The target, regulatory protein RecX from Chloroflexota (possibly a single domain): MAEANHLEESLPEIIGRKNYVRAVVLAQKLGYPESEIRHMQELALKQMACDYRNGFAVRNLAREWGFSKADLENVLMTALGEYENVSDKKRLRQCYDVKTGKYLTLLQWVKQFLSA

The starting nanobody: QVQLQESGGGLVQPGGSLRLSCAASGLTVRDTFSSWYRQAPGKERELVATTLPFRGYRQYADSVKGRFTISRDNAKNTVSLQMNSLKPEDTAVYYCNLKGLAFLDDDEYWGQGTQVTVSS

Computed backbone of the complex, before any changes:
């Protein structure tokens, strides 16, 4: 029993590794309040959008977790403001977007994503 | 730009209490590992208390357990440290430390420090 507990990764450890999808799954299993699970879901969406620009993951996770279009817009627009203080270089970085065929900054990517 | 401003330090007698506050701008406290560190003269900076935005996840240095309480006020965007039953050994400069959770490149941010002196 003690050895099995040593091998289990705790919620703080999972959050420390910024693995928020896994954190949501564990928090649900542990019966965390919906507001705290929602907070972890928001962290996941922010990361997938701002760090990865993974529109497919953002859309699928938002649907699975019941985020309305307005909820998702609020999360991503808040994240844009926060991201400005983390890395201006990455915020302003233009990355190729297959959907539009253009190089987009993070702001442009989020606006395009939300308009779809 | 992220700025952290500590307050609430001062001179207090042994057995007294102080409440430190850390006001953040440019960073949402809700989305951080929030910690207090302290550094006495000639010593290394040490972790005093840390918390996550999620209920029940608080950790304290053994030397302060039962006497200090870390808390967060998301509406005021502040992190606080309630220090009770203060001892001369608690004398140090106390620093607020916030580590962003949301993004891969989130950094650690430090305040300027606030002096706590416990003396007769």
């Amino acid at each position: 029993m003690a050895e099995a507990n040593h091998l289990e990764e705790s919620l703080p450890e999972i959050i420390g590794r910024k693995n928020y999808v896994r954190a949501v799954v564990l928090a649900q299993k542990l019966g965390y309040p919906e507001s705290e699970i929602r907070h972890m879901q928001e962290l996941a969406l922010k990361q997938m959008a701002c760090d990865y620009r993974n529109g497919f993951a953002v859309r699928n996770l938002a649907r699975e977790w019941g985020f309305s279009k307005a909820d998702l817009e609020n999360v991503l627009m808040t994240a844009l403001g926060e991201y400005e203080n983390v890395s201006d270089k990455k915020r302003l970085r233009q990355c190729y977007d297959v959907k539009t065929g253009k190089y987009l900054t993070l702001l442009q990517w989020v606006k395009q994503f939300l308009s779809a | 730009q992220v700025q952290l401003q500590e307050s609430g330090g001062g001179l207090v007698q042994p057995g007294g209490s102080l409440r430190l506050s850390c006001a953040a701008s440019g960073l949402t406290v809700r989305d951080t590992f929030s910690s207090w560190y302290r550094q006495a003269p000639g010593k290394e900076r040490e972790l005093v208390a840390t918390t996550l935005p999620f209920r029940g996840y608080r950790q304290y240095a053994d030397s302060v357990k039962g006497r200090f309480t870390i808390s967060r006020d998301n509406a005021k965007n502040t992190v606080s440290l309630q220090m009770n039953s203060l001892k001369p050994e608690d004398t140090a400069v106390y620093y607020c430390n916030l580590k962003g959770l949301a993004f891969l490149d989130d950094d650690e941010y430090w305040g300027q420090g606030t002096q706590v002196t416990v003396s007769s």

The site was mostly helical. The binder's CDR1 loop met the target's His39, Glu42 and Lys46, CDR2 covered Pro12, Ile15 and Met40, and CDR3 reached Lys18, Asp51, Tyr83 and Val86. Residues are numbered sequentially along each chain, not by an antibody scheme. All structures and outcomes here come from modelling, and none has been checked by experiment.

## Design 1: positions 31, 33, 103 and 104

Changing aspartate 31 to serine, phenylalanine 33 to methionine, phenylalanine 103 to isoleucine and leucine 104 to phenylalanine was predicted to be very harmful. No reliable complex emerged. Asp31 had formed a salt bridge with the target's Lys46, and Phe103 had packed against its Tyr83 and Val86, but no single mutation could be blamed.

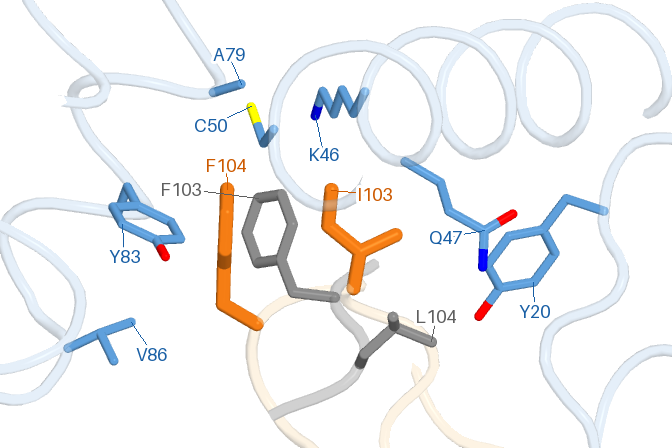
Phenylalanine 103 to isoleucine and leucine 104 to phenylalanine near the target's Lys46, Tyr83 and Val86, with old side chains gray, new ones orange and target residues blue. Dashes in these pictures mark polar contacts in a single prediction; the description keeps to bonds found in a majority of the models.

## Design 2: positions 103 and 104

With phenylalanine 103 to asparagine and leucine 104 to tyrosine, the nanobody was predicted to bind worse than the start. Its placement was uncertain. Small, polar asparagine may have been a poor substitute for a ring that touched six target residues, though tyrosine could also have contributed.

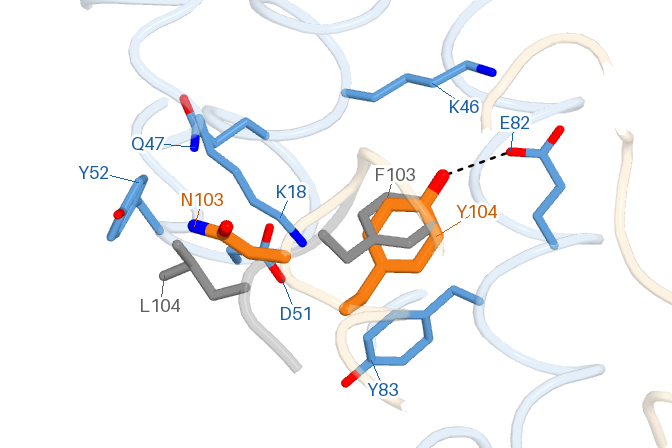
Phenylalanine 103 to asparagine and leucine 104 to tyrosine near the target's Asp51, Tyr52 and Tyr83.

## Design 3: positions 100 and 102

Glycine 100 to phenylalanine and alanine 102 to leucine were together predicted to be helpful, and both were kept. The small originals had only grazed the target. Phe100 now packed on the target's Glu82 and made a backbone hydrogen bond to its Lys18, while Leu102 lay against its Leu43, Lys46 and Tyr83. Filling spare room with nonpolar bulk probably outweighed the few contacts lost elsewhere.

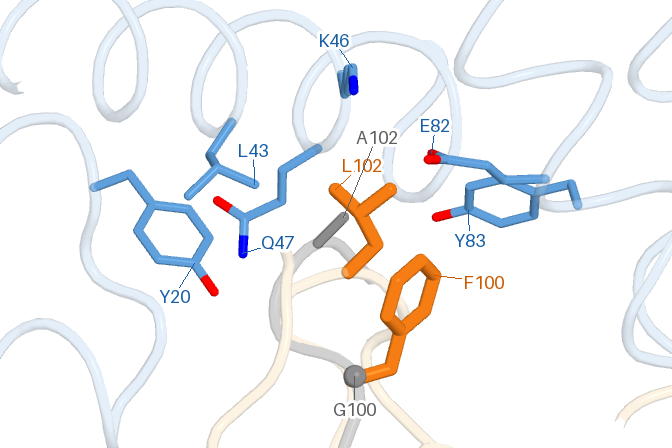
Glycine 100 to phenylalanine and alanine 102 to leucine beside the target's Leu43, Lys46, Glu82 and Tyr83.

## Design 4: positions 31 and 102

Aspartate 31 to tyrosine with leucine 102 to asparagine was predicted to bind far worse than the best design so far. The model could not settle on a pose. Tyrosine removed the charge paired with the target's Lys46, and asparagine put an amide where leucine had packed, so either could have been responsible.

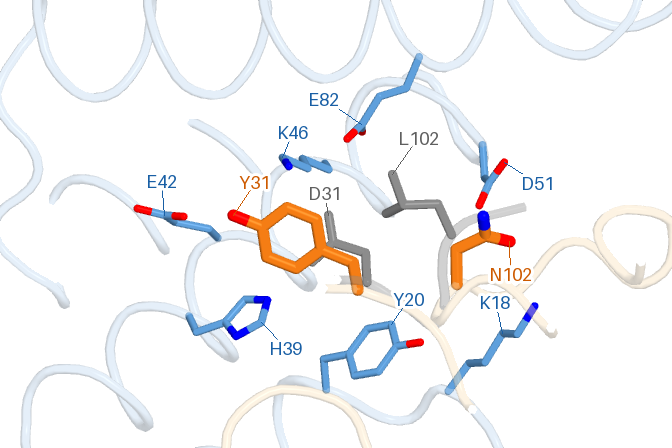
Aspartate 31 to tyrosine and leucine 102 to asparagine, laid onto the earlier pose near the target's His39 and Lys46.

## Design 5: positions 33, 55, 103 and 106

Phenylalanine 33 to glutamate, arginine 55 to glycine, phenylalanine 103 to leucine and aspartate 106 to glycine were predicted to improve binding, and all four went forward. Leu103 still packed on the target's Tyr83 and Val86, and added a backbone hydrogen bond to its Asp51. Gly55 preserved the bond to the target's Glu36, which needed only backbone. Position 33 lost its packing and position 106 its salt bridge, so the source of the gain was unclear.

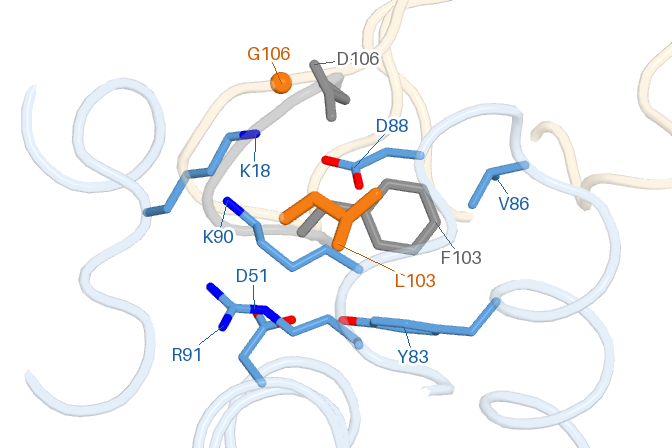
Phenylalanine 103 to leucine and aspartate 106 to glycine near the target's Lys18, Asp51, Tyr83 and Val86.

## Design 6: positions 54 and 57

Much worse binding was predicted for phenylalanine 54 to tyrosine with tyrosine 57 to leucine. No dependable pose was found. Phe54 had nestled among the target's Ile15, His39, Met40 and Leu43, a largely nonpolar patch where a hydroxyl might lack room or a partner. Tyr57's packing on the target's Pro12 was also at stake.

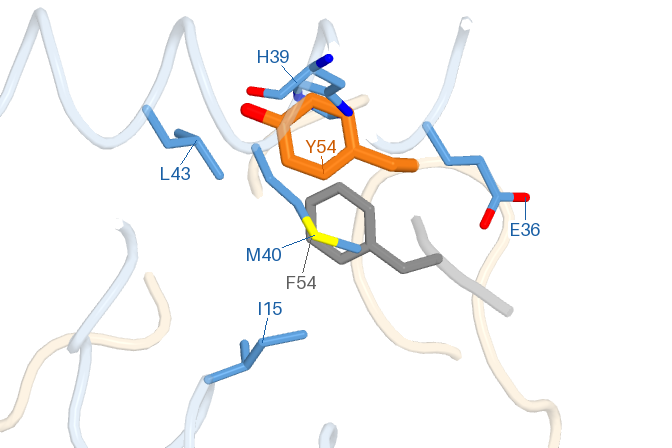
Phenylalanine 54 to tyrosine, laid onto the earlier pose among the target's Ile15, His39, Met40 and Leu43.

## Design 7: position 100

On its own, phenylalanine 100 to leucine was predicted to be harmful. The ring had covered the target's Glu82, Tyr83 and Val86, whereas leucine merely brushed Val86 and lost the backbone bond to Lys18. Being hydrophobic was apparently not enough without the ring's reach and flat face.

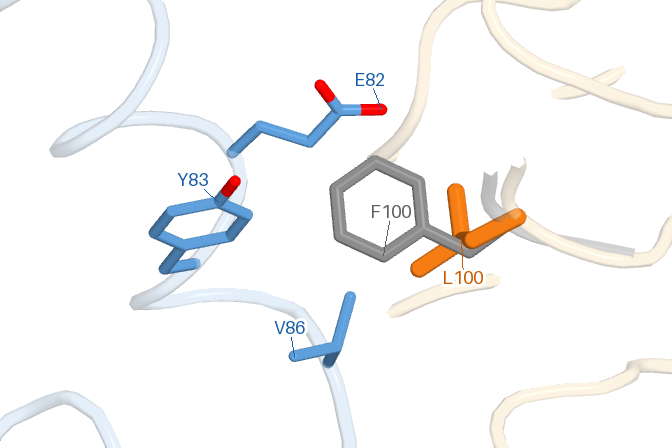
Phenylalanine 100 to leucine beside the target's Glu82, Tyr83 and Val86.

## Design 8: positions 54 and 102

Combining phenylalanine 54 to asparagine with leucine 102 to glutamine gave a design predicted to bind far worse. Both old side chains had packed on the target's Leu43, and the variant could not be placed reliably. Amides are costly to bury without hydrogen-bond partners, which may have mattered at either position.

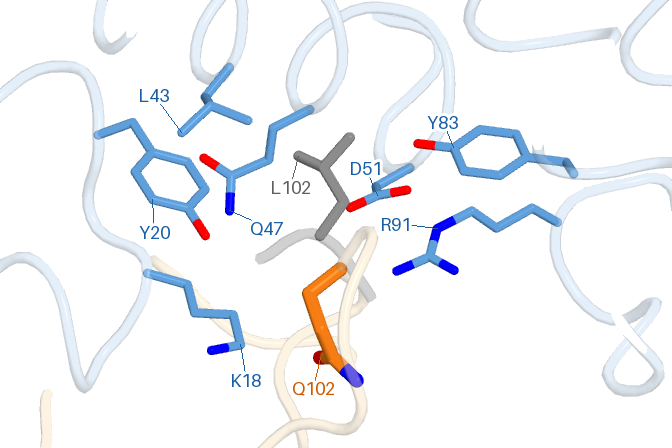
Leucine 102 to glutamine near the target's Leu43, Gln47 and Tyr83.

## Design 9: positions 53, 100, 103 and 106

Proline 53 to tyrosine, phenylalanine 100 to methionine, leucine 103 to tryptophan and glycine 106 to tyrosine were predicted to be very harmful as a set. With no trustworthy pose, the cause stayed open. Three large rings may have crowded the interface, including where Pro53 had rested on the target's His39.

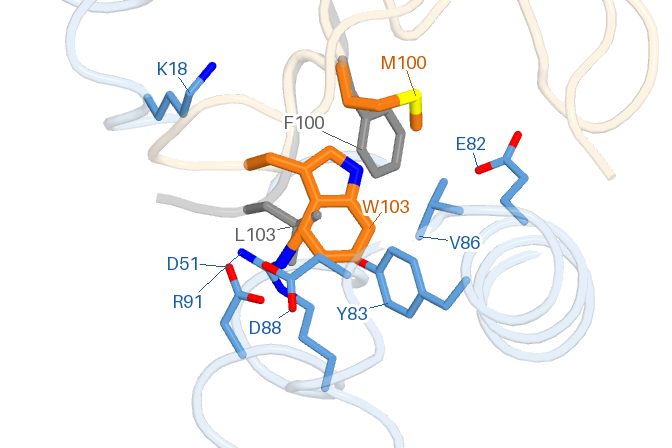
Phenylalanine 100 to methionine and leucine 103 to tryptophan near the target's Glu82, Tyr83 and Val86.

## Design 10: position 28

Threonine 28 to serine was predicted to bind better, and this became the best design so far. Threonine had made a backbone hydrogen bond to the target's Glu82, while serine, one methyl group smaller, hardly reached it. The contacts did not explain the gain.

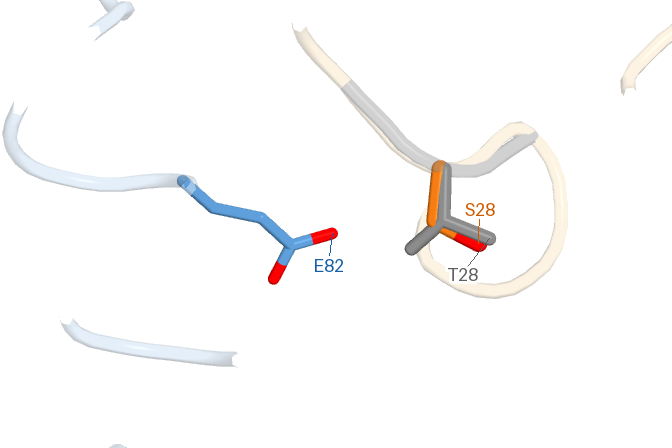
Threonine 28 to serine beside the target's Glu82.

## Design 11: position 34

Serine 34 to threonine was predicted to be harmless but no improvement, and was not kept. Neither residue touched the target consistently, and small contact shifts elsewhere made little net difference.

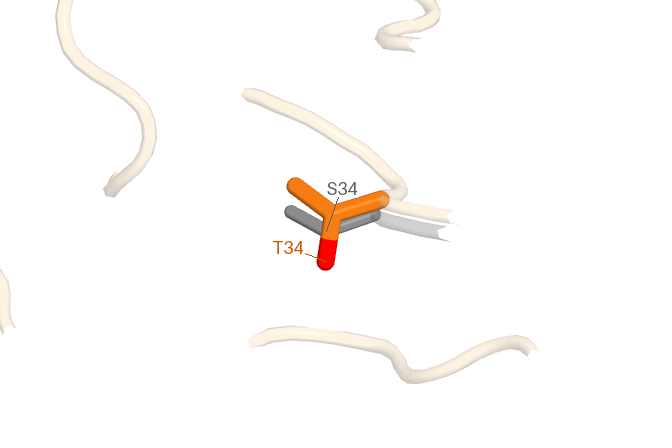
Serine 34 to threonine, with no target residue close enough to draw.

## Design 12: position 58

After arginine 58 to lysine, predicted binding stayed about the same, so arginine remained. The swap conserved the positive charge at a position with no lasting target contact.

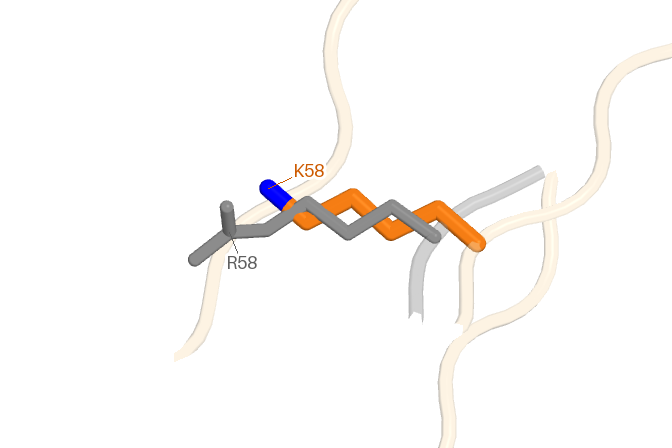
Arginine 58 to lysine, with no target residue within drawing range.

## Design 13: positions 28, 31, 57 and 100

A design carrying serine 28 to asparagine, aspartate 31 to tyrosine, tyrosine 57 to aspartate and phenylalanine 100 to leucine was predicted to bind far worse. It had no convincing pose. Leu100 had already fared poorly alone, and here the charge facing the target's Lys46 and the ring on its Pro12 were gone too.

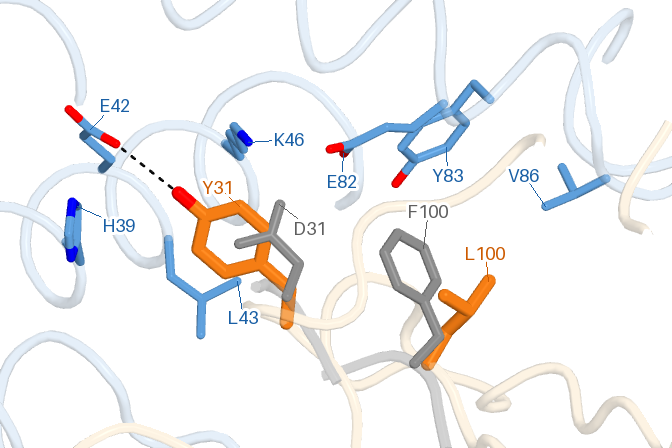
Aspartate 31 to tyrosine and phenylalanine 100 to leucine near the target's His39, Lys46 and Tyr83.

## Design 14: position 31

Aspartate 31 to leucine was predicted to be very harmful by itself. The binder's position became uncertain. Leucine is similar in size, but could supply neither the hydrogen bond to the target's His39 nor the salt bridge to its Lys46. These links seemed to outweigh any repulsion between Asp31 and the target's nearby Glu82.

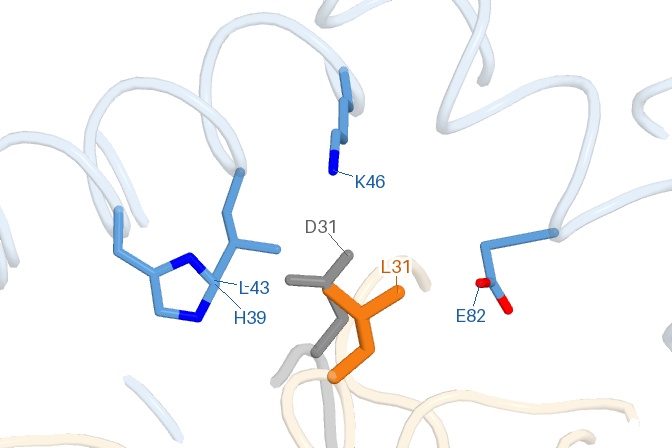
Aspartate 31 to leucine beside the target's His39, Lys46 and Glu82.

## Design 15: positions 30 and 31

Predicted binding was far worse with arginine 30 to phenylalanine and aspartate 31 to serine. Phe30 still packed on the target's His39, and Ser31 hydrogen-bonded to its Lys46 and Glu82. However, both salt bridges, to the target's Glu42 and Lys46, had vanished, as had two CDR3 backbone bonds. Neutral contacts apparently could not replace the matched charges.

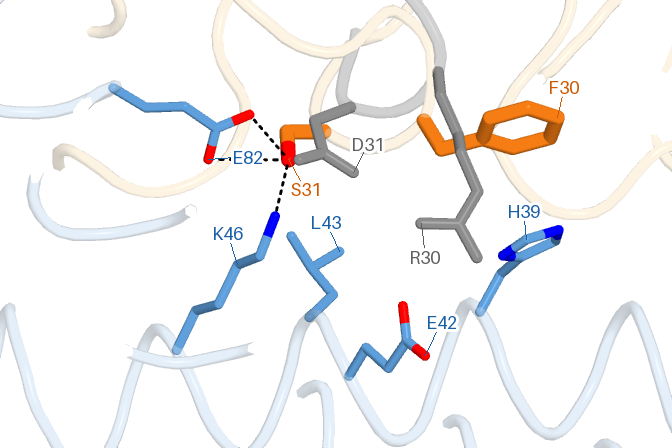
Arginine 30 to phenylalanine and aspartate 31 to serine near the target's His39, Glu42 and Lys46.

## Design 16: position 103

Leucine 103 to glutamate was predicted to bind worse. Glutamate made backbone hydrogen bonds to the target's Lys18, Asp51 and Tyr83, but gave up leucine's packing on Tyr83 and Val86. The binder's Asp107 also lost bonds to the target's backbone. Nonpolar contact here was probably worth more than extra hydrogen bonds.

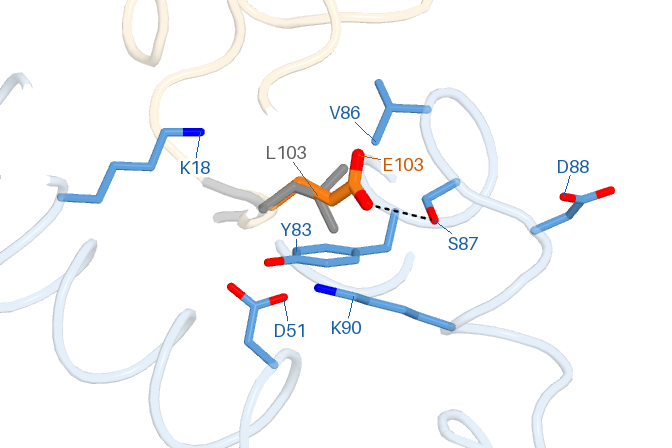
Leucine 103 to glutamate near the target's Asp51, Tyr83 and Val86.

## Design 17: positions 100, 102, 103 and 104

Phenylalanine 100 to serine, leucine 102 to alanine, leucine 103 to phenylalanine and leucine 104 to proline were jointly predicted to be harmful. Ser100 and Ala102 lost their predecessors' packing, while position 104 remained marginal. Phe103 covered the target's Glu82, Tyr83 and Val86, but one ring seemingly could not make up for two shrunken neighbours.

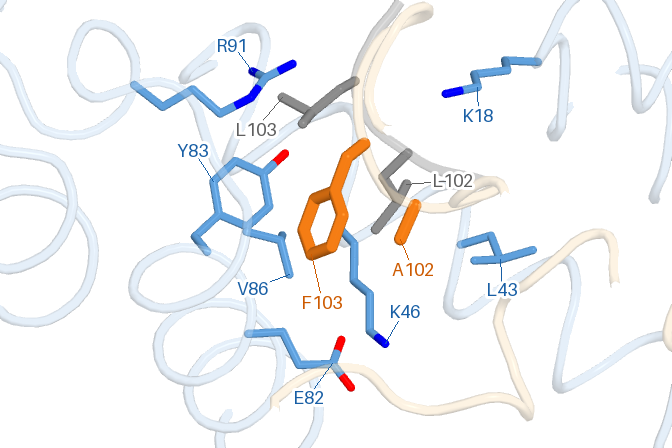
Leucine 102 to alanine and leucine 103 to phenylalanine near the target's Leu43, Lys46, Tyr83 and Val86.

## What the target wants

Design 10, which included the mutations of designs 3 and 5, was the best overall. It had a confidently modelled interface and was predicted to bind far better than the start.

Its sequence: QVQLQESGGGLVQPGGSLRLSCAASGLSVRDTESSWYRQAPGKERELVATTLPFGGYRQYADSVKGRFTISRDNAKNTVSLQMNSLKPEDTAVYYCNLKFLLLLDGDEYWGQGTQVTVSS

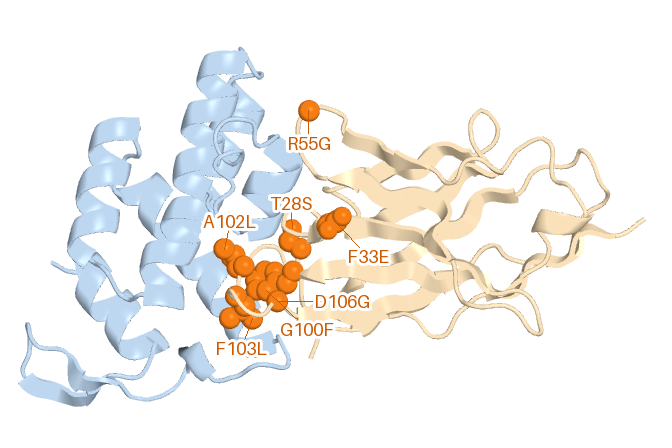
The final complex, with the target pale blue, the binder pale orange and side chains that differ from the start as orange spheres.

The predictions favor a nonpolar CDR3: phenylalanine at 100 and leucine at 103 against the target's Tyr83 and Val86, with leucine at 102 against its Leu43, Lys46 and Tyr83. In CDR1, they favor Asp31 facing the target's His39 and Lys46, probably Arg30 facing its Glu42, and serine over threonine at 28. CDR2 did best with Phe54 on the target's Ile15 and Met40 and Tyr57 on its Pro12, although neither was varied alone. Binder positions 34 and 58 tolerated conservative swaps.

The predictions argue against removing the charge at 31, shrinking the ring at 100 or placing an acid at 103. Less certainly, they also discourage polar side chains at 54 and 102 and adding several bulky rings at once.